Nanobody recognition of a PTS EIIA type-1 domain

The target is a PTS EIIA type-1 domain-containing protein from Lactobacillaceae, and its sequence here may cover just one domain. The site spans several strands and loops. The binder is a nanobody (VHH), numbered sequentially rather than by an antibody scheme.

Target: MTVIKKRVQIELPANSIYHVITNDRQMKIIIKCDDSSIYAPVAGRVIGYSKQNRTIDIITENSEVSLRMQLPAGVTEQITFYINLGERVTRGLKLADLKALSGDLSITTVNLDEHYHYEICKR

Starting binder: QLQLVESGGGLVQAGGSLRLSCTASGSISWMGWFRQGPGKEREFVAVIIWRYGGTYYVDSVKGRFTISRDNAKNTLYLQMNSLKSEDTAVYYCAAESVRDPDPFYWGKGTRVTVSS

The two are predicted to dock like this:
Amino acid sequence: MTVIKKRVQIELPANSIYHVITNDRQMKIIIKCDDSSIYAPVAGRVIGYSKQNRTIDIITENSEVSLRMQLPAGVTEQITFYINLGERVTRGLKLADLKALSGDLSITTVNLDEHYHYEICKR
Amino acid sequence: QLQLVESGGGLVQAGGSLRLSCTASGSISWMGWFRQGPGKEREFVAVIIWRYGGTYYVDSVKGRFTISRDNAKNTLYLQMNSLKSEDTAVYYCAAESVRDPDPFYWGKGTRVTVSS
């Protein structure tokens, strides 16, 4: 029987430069972008966010992937979140603003179902 | 309306173990554990996808905590080993219902206190 792999689309900003680090069930994307606004890279539910840890956690709509966004260091008090715990988000929905132009954003994903793989796209 | 009932919290010495349980009243898409420590925001701990059994953990609990399920009892578990004072929190069960995915459902929480 042929196994059909499904794709989880991860959307990055149009003007970003990125590189990818992968291992067995994890992918980490390091993203360089000059945009001070943070947008949802996937459709899903917000399962956590923390100003102190500078994180946003999302589980995708079909529960294929759990995803952590790590916001840039040194801007803790300058983060404004526009999301609530448990909220549904769509790709491209604004999640947060950083008061100043930030450094690198990272996204770490974990496959929750071995039949999925990632597709990275830009807006 | 999905109902979630947690149990298993308590006082335990550092290095000890506890097992938390959460029973759901309906069909589940995923279930997970969250916790809120003193003066902190509620944070993610672990999640299990009900259909496939896939799991994901916050880094600070990997190797110490194990999330699992019993489909017949519609019950979620969290086995917590090698407990540290940093694990002191109210632990909340959370779920997405198959029938009513909005809103995201929460239990009332169960308190875990780890003493040194």

All structures and binding outcomes here are computed predictions, not measurements. Each design is compared with the reference, the best design up to that point. The first reference is the starting binder, which has no reliable modeled pose.

With S29R, the predicted hold of the binder on the target tightens. The binder now settles into a defined position, with R29 hydrogen-bonding to the backbone of target E61 and N62, and both bonding to and resting against target S63. Arginine's reach and hydrogen-bond donors probably suit this loop, despite the like charge of target R88 nearby. This design becomes the reference.

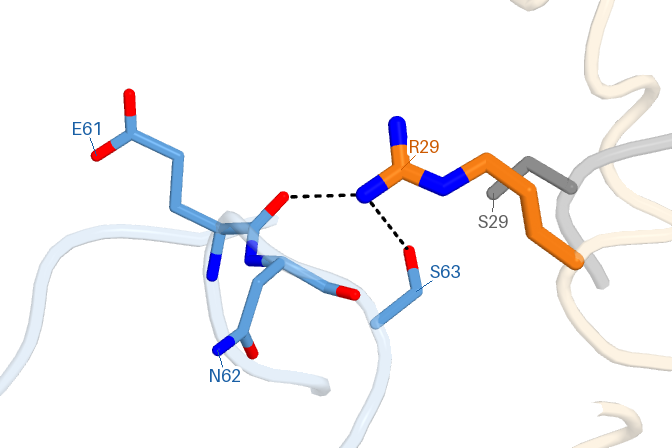
S29R beside target E61, N62 and S63, with the old side chain gray, the new one orange and target residues blue. Each close-up shows one of several predicted models, with close polar atoms joined by dashes; only those that persist from model to model count as bonds in the text.

G54T+E96Q is predicted to bind far more weakly than the reference. Before the swaps, binder G54 grazes target N111 and binder E96 forms a salt bridge with target R45; afterward, no dependable pose emerges. Threonine restricts a flexible backbone and glutamine removes a charge, but their effects cannot be separated. Neither is kept.

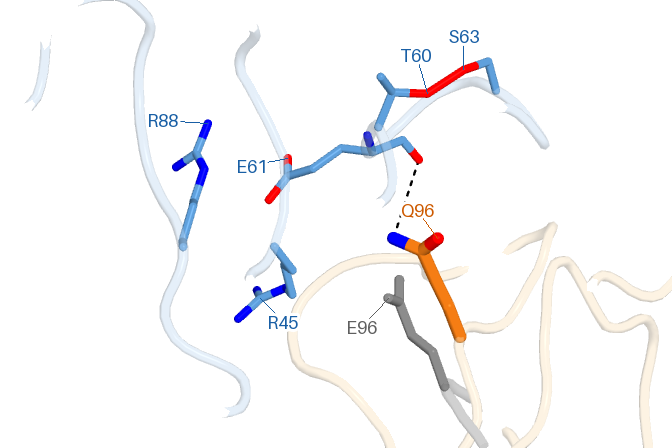
E96Q near target R45, E61, S63 and R88.

R29S+D102Y is expected to make a far looser binder than the reference. It removes both the arginine that grips target loop E61 to S63 and the aspartate that pairs with target R45 and R88, and the binder's placement becomes uncertain. Serine at 29 also goes with an uncertain pose in the starting binder, so the tyrosine's share is unknown. The reference stands.

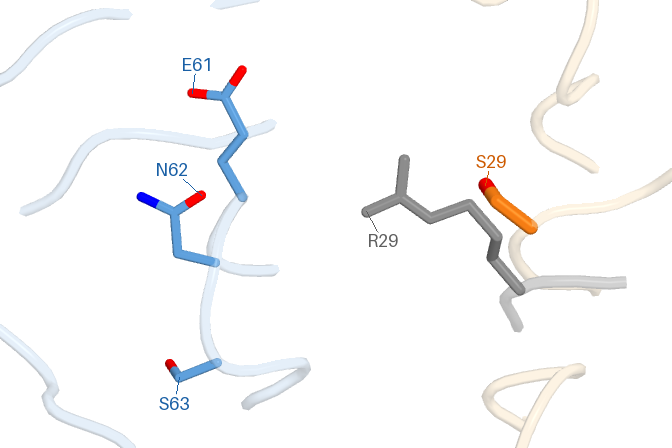
R29S beside target E61, N62 and S63.

The R29Y variant's modeled engagement with the target fades sharply. No trustworthy pose replaces the one in which arginine bonds to target E61, N62 and S63. Size alone seems insufficient: a rigid, neutral ring with one hydroxyl probably cannot serve the loop as a flexible arginine does. Binder R29 stays.

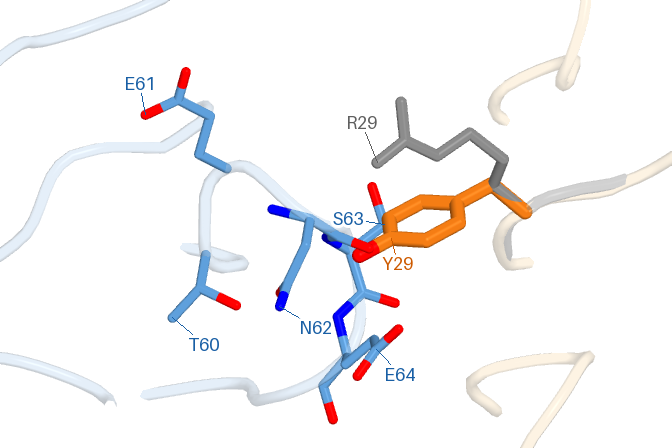
R29Y laid onto the reference pose, beside target T60 through E64.

With D102Q, the computed hold on the target loosens. Binder D102 forms salt bridges with target R45 and R88, whereas the glutamine variant cannot be placed reliably. An amide stays polar but lacks the negative charge that presumably suits these arginines. The swap is dropped.

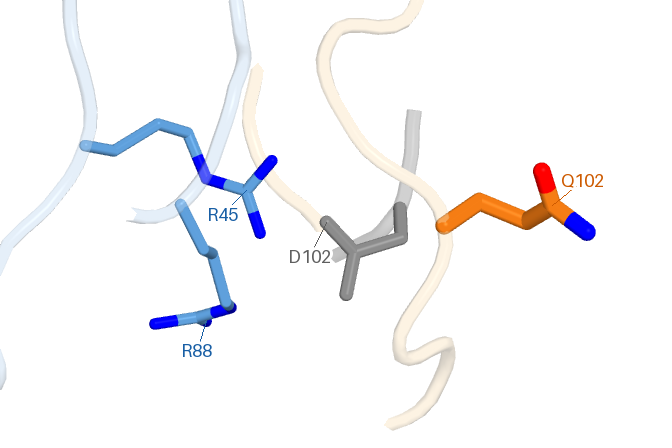
D102Q with target R45 and R88.

Against the reference, D102T gives weaker predicted binding. Threonine is close to aspartate in size but cannot form its salt bridges with target R45 and R88, and the pose is again unresolved. Together, the two neutral replacements suggest that charge matters here more than length. Binder D102 is retained.

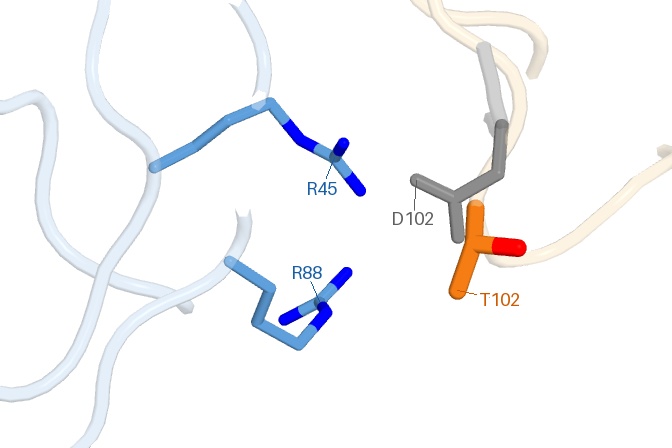
D102T with target R45 and R88.

R51S+Y52S is expected to leave the binder neither tighter nor looser. Binder R51 had a salt bridge with target E64, and binder Y52 lay against the same glutamate. Of the serines, S51 finds no lasting partner and S52 only brushes target L112. The larger side chains appear dispensable, perhaps because water competes for such contacts. The reference is unchanged.

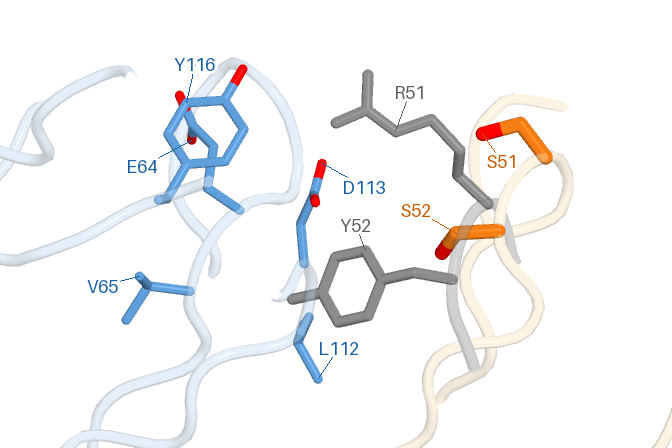
R51S+Y52S near target E64, L112 and Y116.

The E96R variant's predicted engagement remains about steady. The salt bridge to target R45 gives way to one with target E61, plus hydrogen bonds to that residue's backbone and to target S63, though target R88 is close. Binder D102 gains a backbone bond to target R45, while binder R29 loses its bonds to target E61 and S63, and binder I49 leaves target I59. Gains and losses plausibly cancel, and the swap is not adopted.

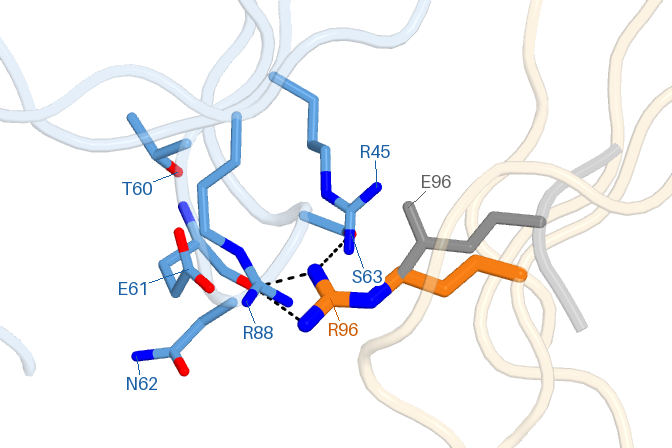
E96R among target R45, E61, S63 and R88.

With F104D, the modeled hold loosens greatly. The binder's phenylalanine lies against target R45, L85 and G86, while the aspartate variant has no well-defined pose. Although a carboxylate could in principle pair with the arginine, this patch seems to need a broad nonpolar surface. Binder F104 stays.

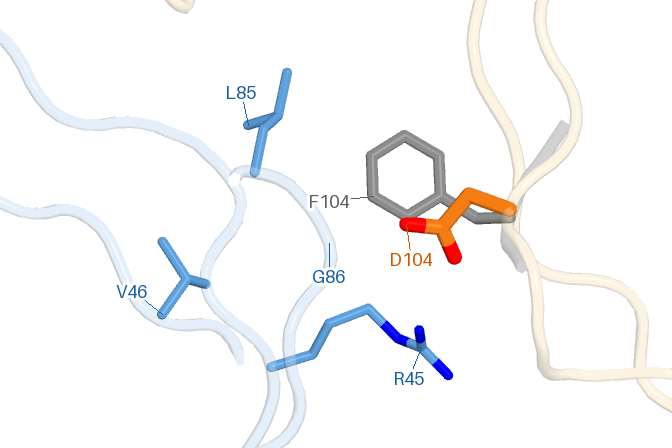
F104D laid onto the reference pose, near target R45, L85 and G86.

Y56Q is predicted to bind far more strongly than the reference. Glutamine rests on target S66 and V110, just as tyrosine does, so the local contacts do not explain the gain. Elsewhere, binder F44 meets target D57, binder V47 meets target I47, and binder Y52 moves from target E64 to H115, while binder R29 loses its bond to the target E61 backbone. The slimmer side chain may let the whole face seat better. This design, carrying S29R+Y56Q, becomes the reference.

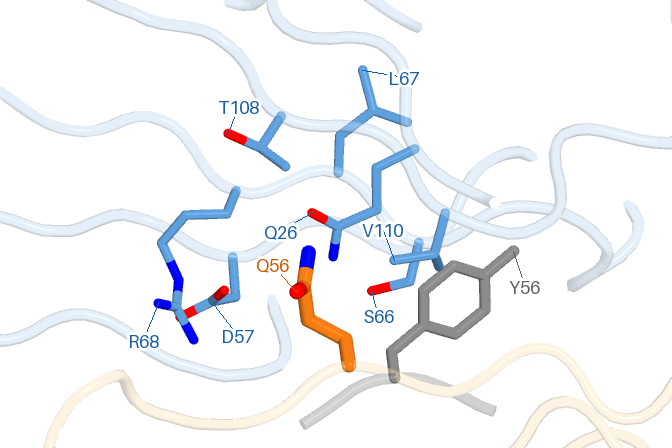
Y56Q among target D57, S66, R68 and V110.

W30F+I49F is expected to make a tighter binder. Binder F30 keeps tryptophan's contacts with target I47 and I59. Binder F49 still touches target I59 and E64, but trades S63 for V65 and S66. Binder R29 gains bonds to the backbone of target T60 and S63, and binder R42 reaches target L85, although binder R29, F44 and V47 each give up some packing. Shrinking one side chain while enlarging another may improve the fit, but neither swap can be credited alone. Both enter the reference.

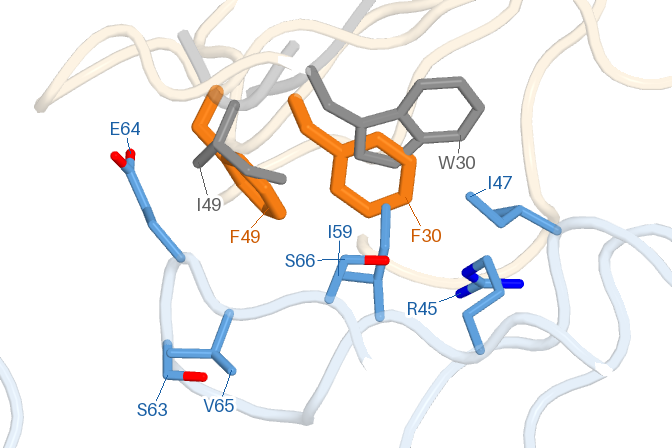
W30F+I49F against target I47, I59, E64, V65 and S66.

The R51L variant's computed engagement remains much the same. Both residues bond to target E64 through their own backbone, which may explain why the side chain matters little. Leucine removes a positive charge near target K6, while binder F49 loses touch with target S66. The reference keeps R51.

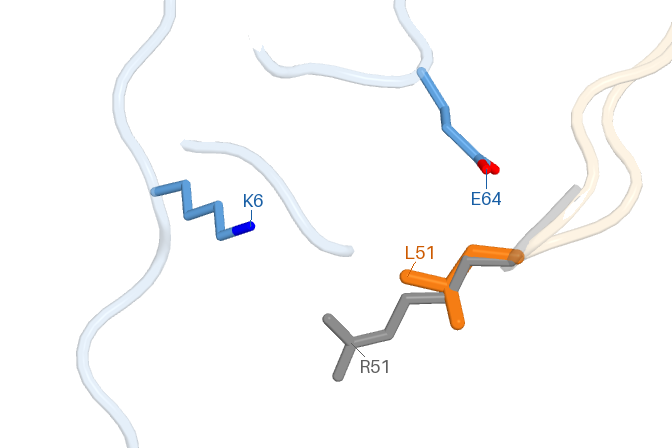
R51L with target K6 and E64.

With T55N+F104E, the predicted hold loosens greatly. In the reference, the binder T55 backbone bonds to target N111 and binder F104 covers target R45 and G86; the variant has no credible placement. The resemblance to F104D casts suspicion on the glutamate, but T55N may contribute. Both are discarded.

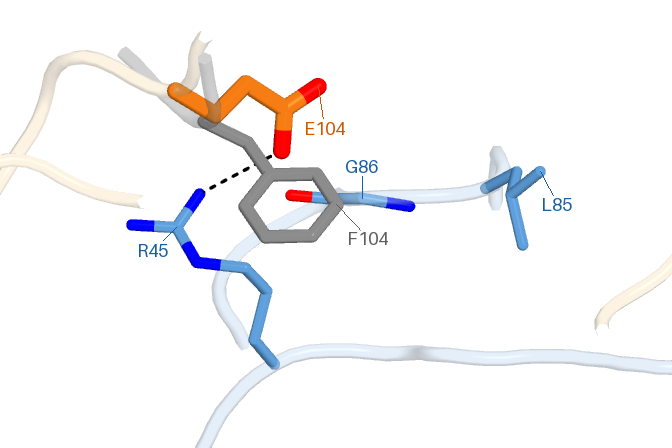
F104E near target R45, L85 and G86.

Compared with the reference, F30M gives far weaker predicted binding. Phenylalanine presses against target I47 and I59, whereas methionine only skims I59. Binder F49 also loses target V65 and S66, and a backbone bond to target E64 passes from binder W50 to G53. Since tryptophan also reaches both isoleucines, a flat aromatic face probably matters beyond hydrophobicity alone. Binder F30 is retained.

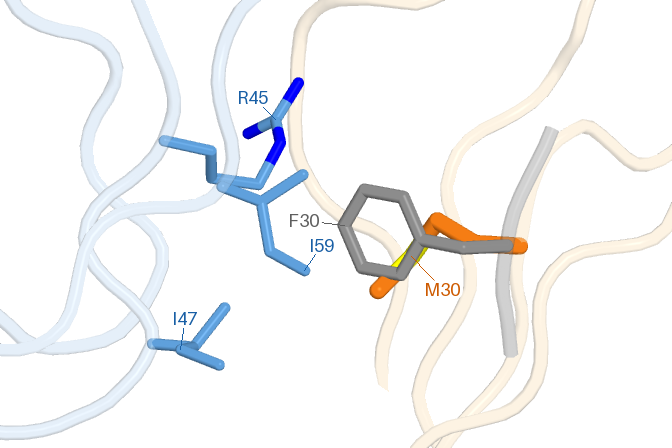
F30M near target R45, I47 and I59.

Y52S is expected to make the binder neither tighter nor looser. Tyrosine leans on target E64, H115 and Y116. Serine gives up that packing but keeps the backbone bond to target E64 and adds one from its hydroxyl, while binder W50 loses its bond to that glutamate. The exchange looks roughly even, and the reference keeps Y52.

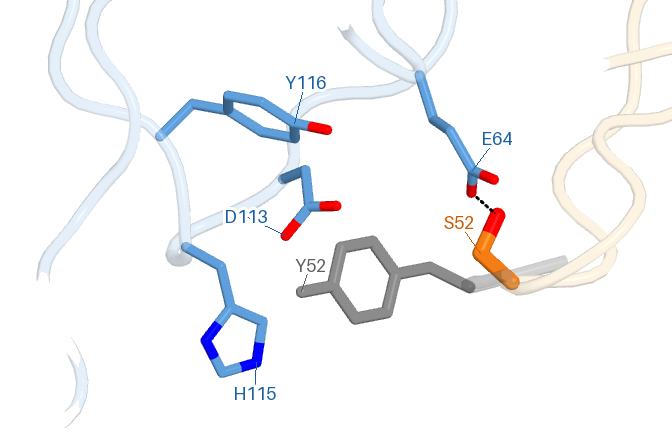
Y52S beside target E64, H115 and Y116.

The F49S+D102A variant's predicted engagement fades. The pose shifts: binder S49 replaces broad packing with a bond to the target S63 backbone, and binder A102 offers a backbone bond to target R45 in place of the salt bridges. Binder F30, Y52 and G54 find new contacts with target S63, D113 and L112, respectively, but binder R29 loses its loop bonds and binder V47 leaves target I59. Either swap could be responsible, and neither is kept.

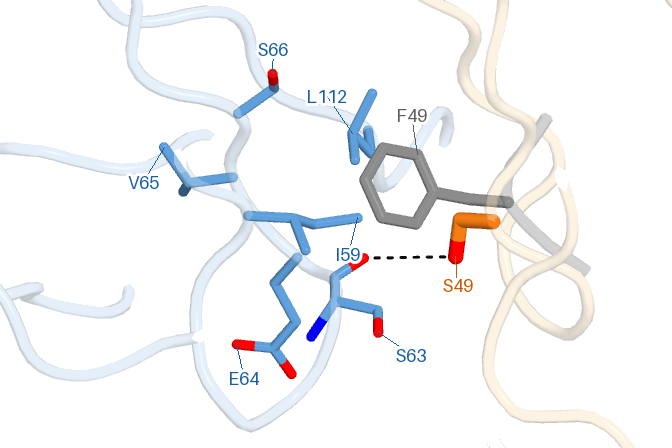
F49S among target I59, S63, E64, V65 and S66.

With F104D, now made in the current reference, the modeled hold again loosens greatly. The ring that covers target R45 and G86 is gone, and the binder cannot be placed with confidence. The swaps adopted since the earlier F104D design apparently cannot compensate, so the reference stands.

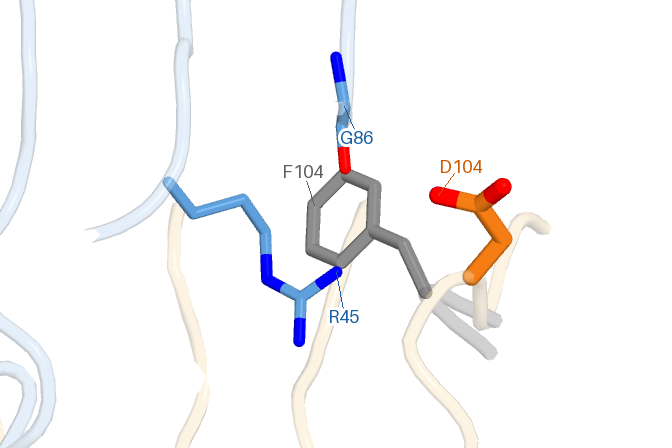
F104D with target R45 and G86.

The best design of the series carries S29R+W30F+I49F+Y56Q. It has a confidently modeled interface and is predicted to bind far better than the start.

Final binder: QLQLVESGGGLVQAGGSLRLSCTASGSIRFMGWFRQGPGKEREFVAVIFWRYGGTQYVDSVKGRFTISRDNAKNTLYLQMNSLKSEDTAVYYCAAESVRDPDPFYWGKGTRVTVSS

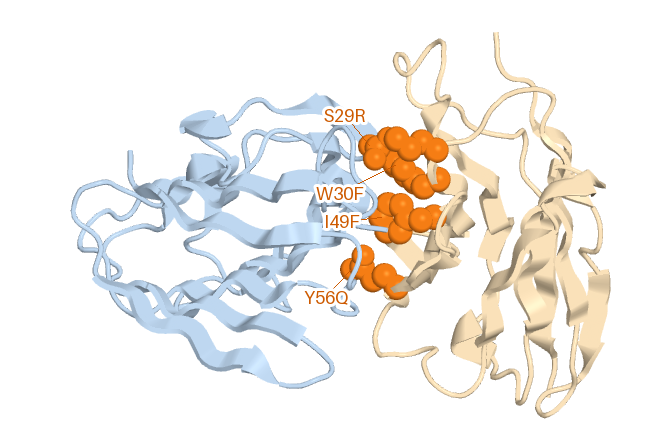
The whole final complex, with the target pale blue, the binder pale orange and the side chains of S29R+W30F+I49F+Y56Q as orange spheres.

Against this target, the predictions favor aromatic packing supported by specific polar partners. Binder F30 covers target I47 and I59, and binder F49, adopted together with it, extends from target I59 across E64 to S66. Binder F104 lies over target R45 and G86, while binder F34 and W106 meet target L85. The preferred polar residues on the binder are arginine at 29 for the target backbone around T60 to S63, aspartate at 102 for target R45 and R88, and glutamine rather than tyrosine at 56, which in the final model hydrogen-bonds to target D57 and S66.

Binder positions 51 and 52 tolerate the replacements tried, and 96 accepts arginine as well as glutamate. The predictions argue against an acid at binder 104, methionine at 30, serine or tyrosine at 29, a neutral residue at 102, and the pairing G54T+E96Q.